Target: carrier domain-containing protein from Actinomycetes.

Target sequence: MDRTIHAQVLDIVREALRLDDFDPAWDFFDLGADSLTVVRIVELVRDRCGADVWITDAFDAPDVDAFAELAATRGPAADGNSAPAPVDAP

Starting minibinder: KKRELEELAEVFEEILKAIARWIRRLEIDDLEAFLPIARRIYRKLKEEMEKEKDEELREIYTYAIAFIFQVLQMIRRELKRKKKKKKQ

Every structure and binding outcome described here was predicted by computation, not measured.

## Variant 1

The edit p.Arg58Lys, in the binder's third helix, was predicted to be tolerated. Lysine lay against target Trp54 as arginine had, suggesting that either long, positive side chain suits the indole ring. The starting design remained the incumbent.

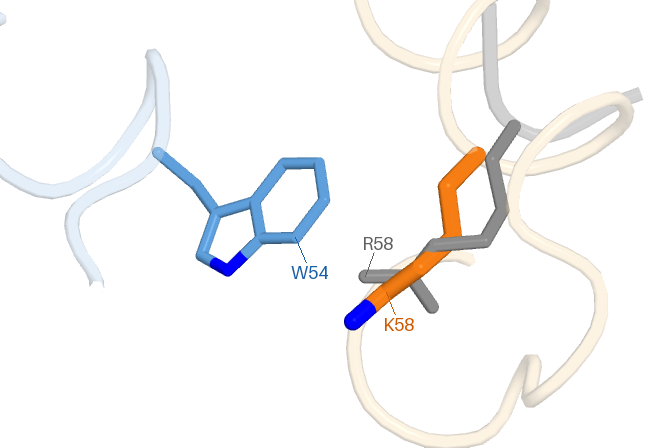
The edit p.Arg58Lys beside target Trp54, with the old side chain gray, the new one orange and the target blue. Here and below, any dashes link polar atoms that lie close in one sampled model; the discussion ignores those that don't recur across predictions.

## Variant 2

With p.Glu13Ala, p.Arg43Tyr and p.Thr62Ala, one per helix, predicted binding was greatly reduced. Binder Thr62 had nestled against target Val39 and Ile55, whereas alanine only grazed Ile55. That loss may have outweighed any relief from removing binder Glu13's negative charge near target Asp34. Binder position 43 had no stable contact either way.

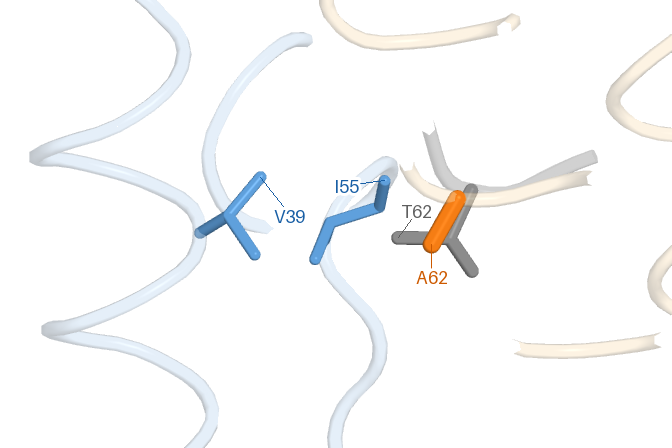
The edit p.Thr62Ala with target Val39 and Ile55.

## Variant 3

Together, p.Phe12Arg, p.Arg58Lys and p.Phe69Leu were predicted to be severely damaging. Binder Arg12 reached target Leu36 and Lys58 kept its partner, but Leu69 traded target Phe29 for Ile55. The binder shifted, and its Ile65 and Ala66 left target Phe59, pointing to disrupted packing around the target's aromatic rings.

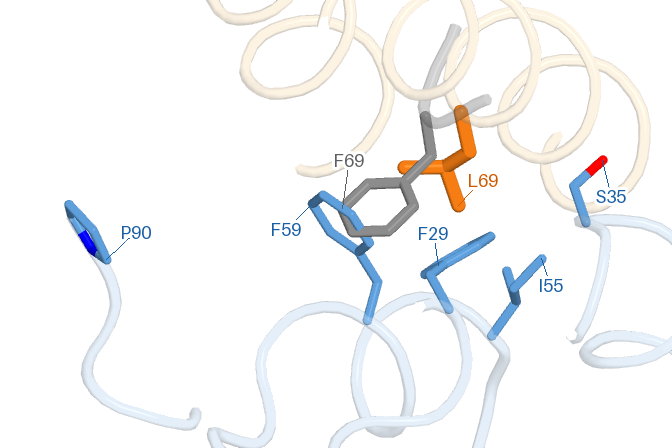
The edit p.Phe69Leu with target Phe29, Ile55 and Phe59.

## Variant 4

Combining p.Lys46Phe, p.Ala66Tyr and p.Phe69Met sharply reduced predicted binding. The binder could not be placed reliably, so its new contacts were unknown. Phenylalanine could not reproduce binder Lys46's salt bridge to target Asp60, and tyrosine may have been too bulky where alanine had met target Ser35 and Phe59.

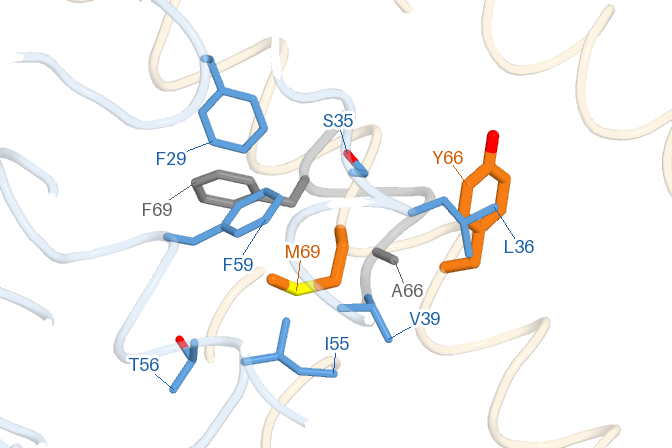
The edits p.Phe69Met and p.Ala66Tyr near target Phe29, Ser35 and Phe59.

## Variant 5

The set p.Tyr42Phe, p.Lys46Leu, p.Arg58Lys and p.Gln70Asp was predicted to be highly damaging, and no dependable complex emerged. The second helix lost the hydroxyl and amine that had engaged target Asp60. Aspartate was also perhaps too short to replace binder Gln70's hydrogen bonds to target Ser35.

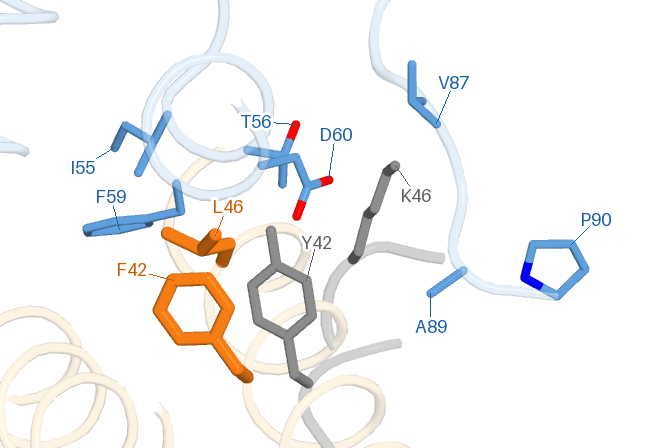
The edits p.Tyr42Phe and p.Lys46Leu near target Thr56, Phe59 and Asp60.

## Variant 6

After p.Arg43Glu, predicted binding was essentially unchanged. Neither side chain at this second-helix site engaged the target consistently, which probably explained the indifference to charge reversal. Binder Met49 gained packing against target Thr56, while binder Ala66 lost its packing against target Ser35. The edit was not kept.

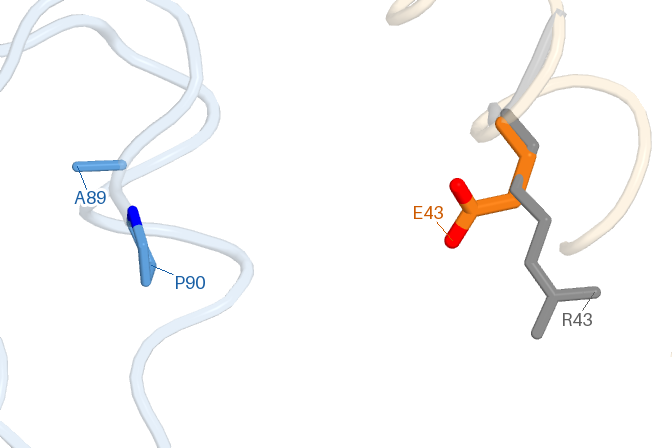
The edit p.Arg43Glu with target Ala89 and Pro90.

## Variant 7

With p.Lys46Arg, p.Arg58Met, p.Tyr63Met and p.Gln70Glu, predicted binding was steeply reduced. The binder's placement was too uncertain to single out a cause. Glutamate lacked the amide donor that binder Gln70 had offered target Ser35, and might have been repelled by neighbouring target Asp34.

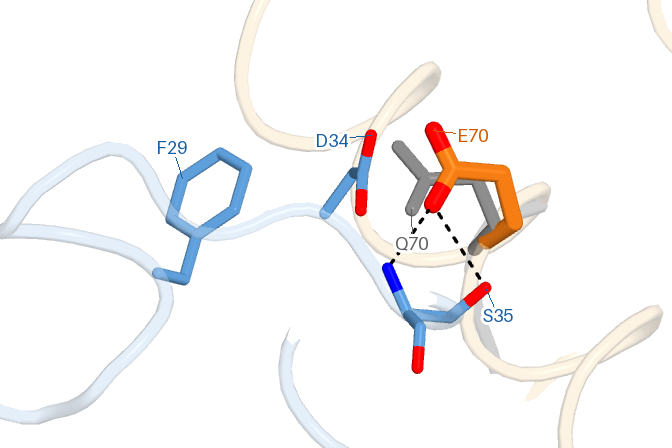
The edit p.Gln70Glu with target Phe29, Asp34 and Ser35.

## Variant 8

The edits p.Arg43Pro, p.Arg58Glu, p.Ile65Val and p.Gln73Ile were predicted to be very damaging together, leaving the binding geometry unresolved. Proline may have distorted the second helix, and valine shortened a side chain that had rested on target Thr56 and Phe59.

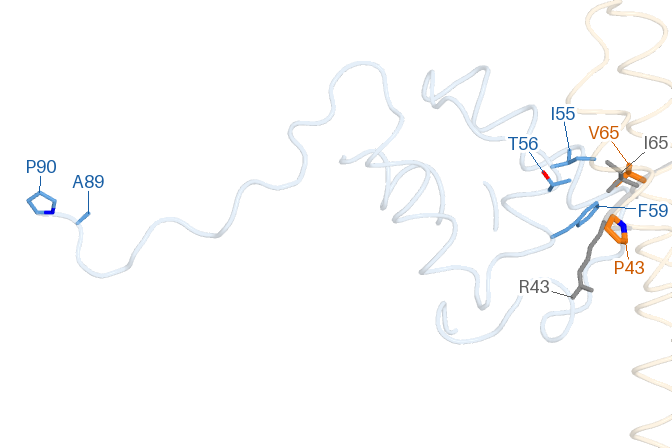
The edits p.Ile65Val and p.Arg43Pro with target Thr56, Phe59 and Pro90.

## Variant 9

Introducing p.Arg39Glu, p.Tyr42Gly, p.Phe69Trp and p.Leu72Lys greatly reduced predicted binding. No trustworthy arrangement was found. Glycine removed the binder ring that had covered target Thr56, Phe59 and Asp60, while tryptophan may have crowded target Phe29 and Phe59.

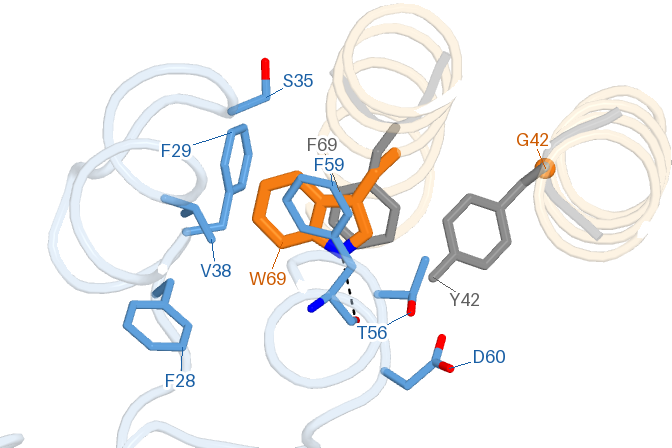
The edits p.Phe69Trp and p.Tyr42Gly with target Phe29, Thr56, Phe59 and Asp60.

## Variant 10

A variant carrying p.Phe12Ser, p.Arg39Glu, p.Tyr63Phe and p.Gln73Ala showed much reduced predicted binding. Binder position 39 lost its hydrogen bond to the backbone of target Pro90, position 63 left target Leu36 and Val39, and position 73 left target Phe29. Binder Thr62 also lost target Val39, so the harm was plausibly cumulative.

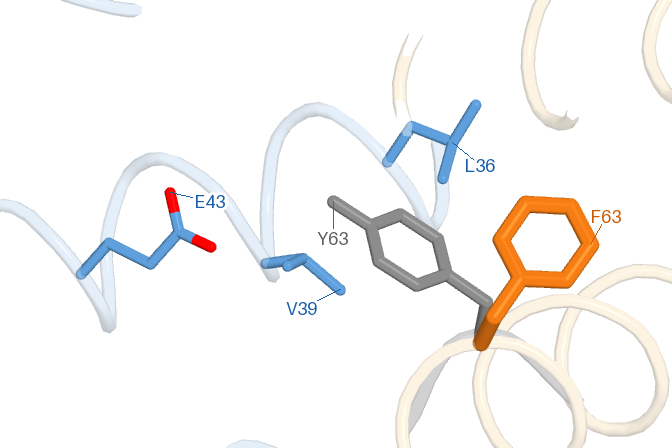
The edit p.Tyr63Phe with target Leu36, Val39 and Glu43.

## Variant 11

The second-helix edit p.Met49Gly was predicted to be advantageous. Methionine had only brushed target Thr56, and glycine made no lasting contact. The binder settled differently, with its Gln70 now packed against target Ser35. Removing bulk may have allowed a better seating, although the contacts did not establish this. This variant became the incumbent.

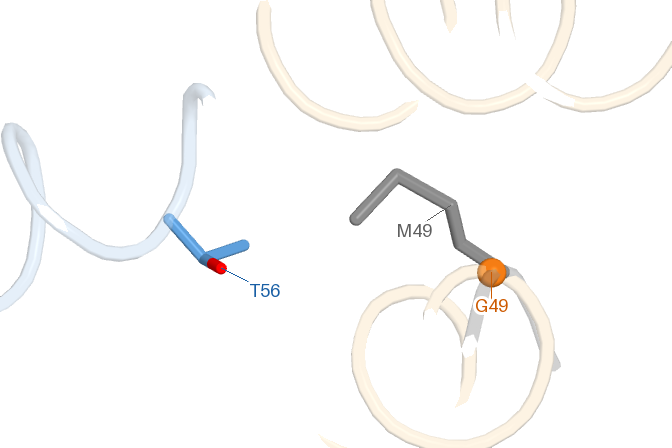
The edit p.Met49Gly with target Thr56.

## Variant 12

On the new incumbent, p.Arg58Lys left predicted binding about the same. Both side chains again leaned on target Trp54, so arginine's guanidinium group appeared dispensable there. The incumbent was retained.

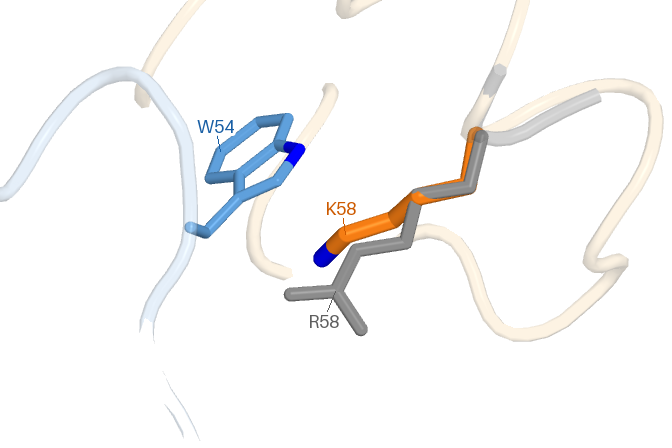
The edit p.Arg58Lys with target Trp54.

## Variant 13

The combination of p.Arg58Pro, p.Tyr63His, p.Ile65Leu and p.Phe69Arg, all in the third helix, was predicted to be severely damaging. Binder Arg69 gained a salt bridge to target Asp27 and hydrogen bonds to the backbone of target Phe59 and Ala61. However, the binder moved: its Pro58 lost target Trp54, its Leu65 lost target Ile55 and Thr56, and its Tyr42 also left Thr56. The new polar contacts apparently could not offset lost packing and possible helix strain from proline.

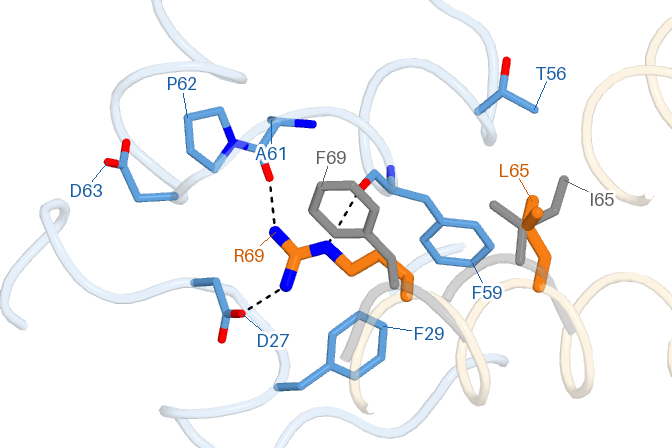
The edits p.Phe69Arg and p.Ile65Leu near target Asp27, Phe29, Thr56 and Phe59, with the old binder superimposed on the new pose.

## Variant 14

With p.Ala9Ile, p.Phe12Tyr and p.Arg58Lys, predicted binding was improved. Two first-helix positions that had lacked stable contacts now reached target Leu36, Tyr12 packing against it and Ile9 touching it lightly. Binder Lys58 stayed on target Trp54. Since that edit alone had been neutral, better coverage of the hydrophobic leucine was the likelier explanation. All three edits entered the incumbent.

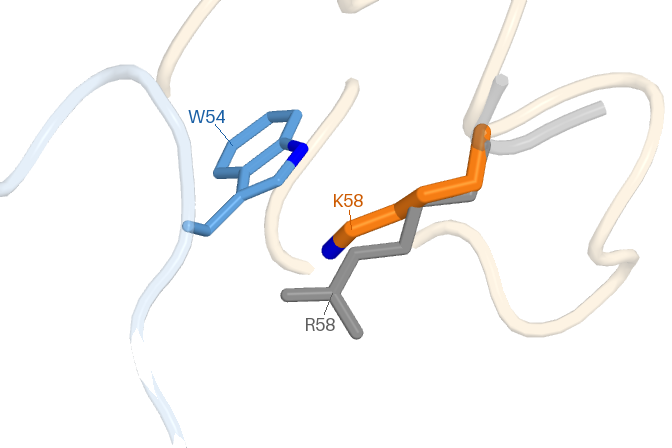
The edit p.Arg58Lys beside target Trp54.

## Variant 15

Jointly, p.Lys1Ser, p.Glu6Arg, p.Glu55Pro and p.Gln73Val were predicted to be advantageous. Only binder position 73 touched the target consistently, with valine replacing glutamine against target Phe29. A nonpolar side chain may suit that ring better, though the other edits could have acted through charge or helix stability. All four were carried forward.

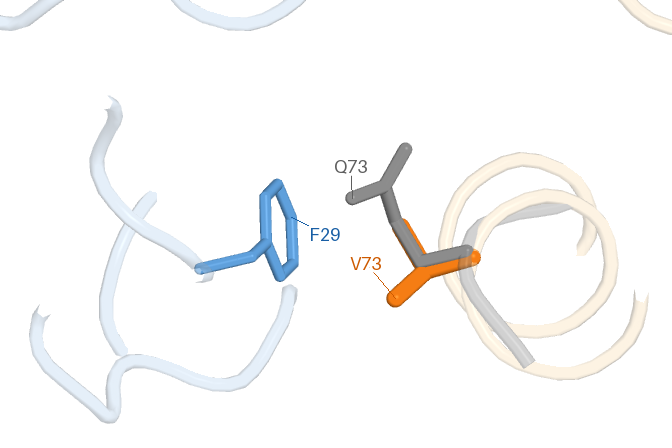
The edit p.Gln73Val with target Phe29.

## Variant 16

The loop edit p.Leu26Met was predicted to be tolerated. Neither hydrophobic residue held a target contact. Binder Tyr42 gained packing against target Asp60 without evident benefit, and the incumbent stood.

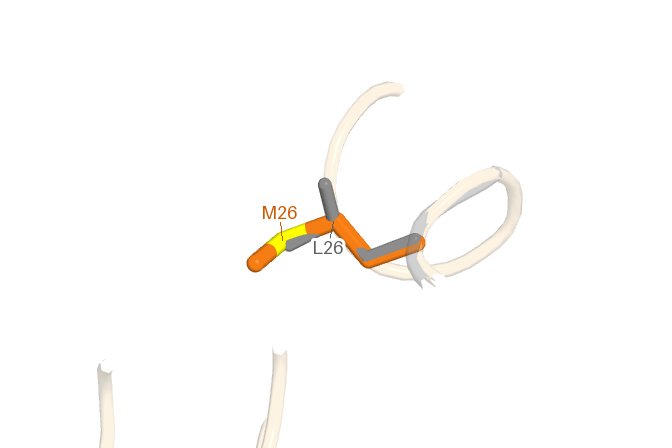
The edit p.Leu26Met, with the old binder superimposed on the new pose and no target residue near enough to draw.

## Variant 17

After p.Glu59Leu, p.Thr62Ile, p.Tyr63His and p.Phe69Tyr, predicted binding was effectively unchanged. Binder Leu59 removed a like charge near target Glu43, and binder Tyr69 kept the aromatic packing while hydrogen bonding to the backbone of target Phe59. Binder Ile62 retained target Val39 and Ile55 but exchanged a hydrogen bond to target Trp54 for packing. Binder His63 only skimmed target Leu36. Gains and losses may have cancelled, and no edit was adopted.

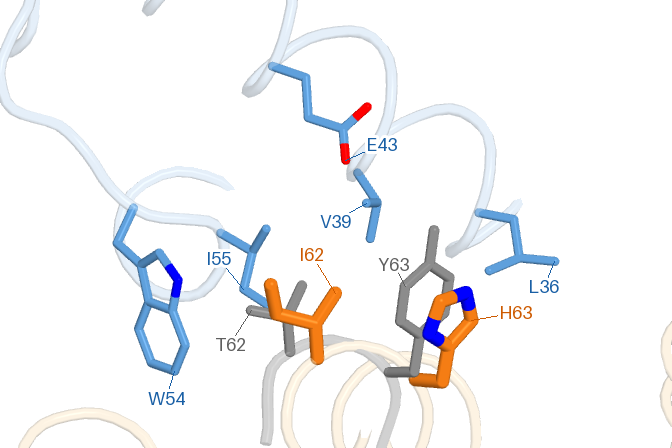
The edits p.Thr62Ile and p.Tyr63His with target Leu36, Val39, Trp54 and Ile55.

## Variant 18

On its own, p.Phe69Leu was predicted to be damaging. As in variant 3, leucine kept target Phe59 but swapped target Phe29 for Ile55, and binder Ile65 and Ala66 lost target Phe59. This suggested that an aromatic ring spans the two target phenylalanines better than leucine does. The incumbent kept Phe69.

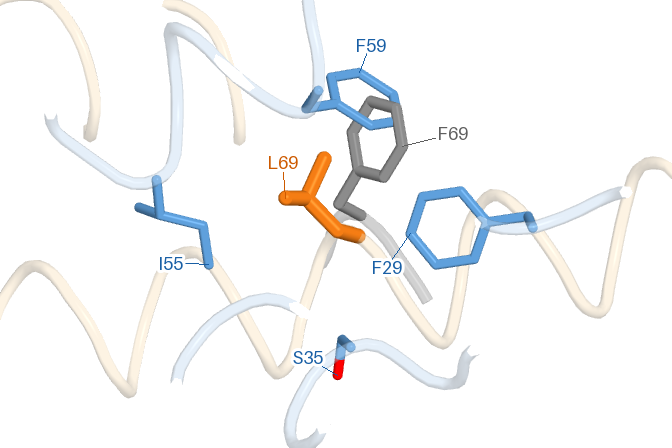
The edit p.Phe69Leu with target Phe29, Ser35, Ile55 and Phe59.

## Variant 19

The second-helix edit p.Glu50Gln made no appreciable difference to predicted binding. Glutamine rested against target Trp54 as glutamate had, implying that this contact did not need a negative charge. The edit was set aside.

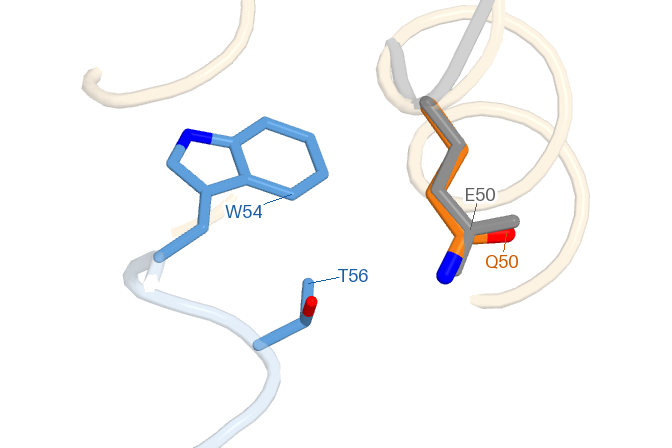
The edit p.Glu50Gln with target Trp54 and Thr56.

## Final design

Variant 15 was the best overall, with predicted binding greatly improved over the start and a confidently modelled interface. It carried p.Lys1Ser, p.Glu6Arg, p.Ala9Ile, p.Phe12Tyr, p.Met49Gly, p.Glu55Pro, p.Arg58Lys and p.Gln73Val.

Final sequence: SKRELRELIEVYEEILKAIARWIRRLEIDDLEAFLPIARRIYRKLKEEGEKEKDPELKEIYTYAIAFIFQVLVMIRRELKRKKKKKKQ

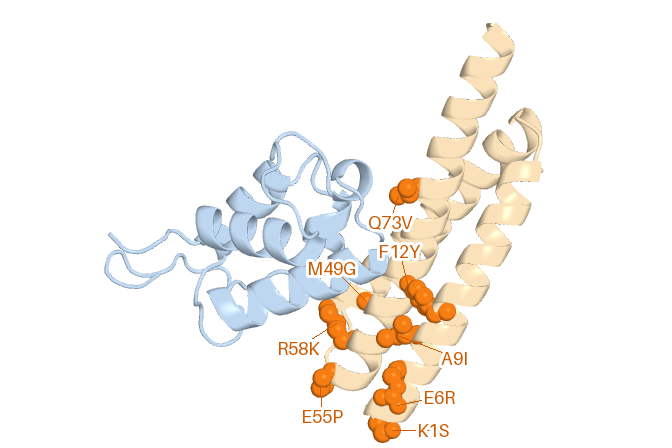
The final complex, with the target pale blue, the binder pale orange and side chains that differ from the start as orange spheres.

## What the predictions favored

The predictions favored a largely hydrophobic third helix. The clearest preference was for an aromatic residue at binder position 69, spanning target Phe29 and Phe59. Around it, the binder had valine at 73, isoleucine at 65, a small alanine at 66, and threonine or isoleucine at 62. Binder Tyr12 and Tyr63 covered target Leu36, while either lysine or arginine at binder position 58 suited target Trp54. At binder position 49, glycine was preferred to methionine.

The favored designs also kept their polar anchors: binder Tyr42 and Lys46 on target Asp60, and binder Gln70 on target Ser35. These, like most of the packing positions, were edited only in groups, so their individual importance remained an inference.

The predictions argued against leucine at binder position 69. They also disfavored combinations that stripped the polar anchors, made position 70 acidic, enlarged 66, shrank 62 or put proline at 43 or 58, and those that gained polar contacts while giving up established packing.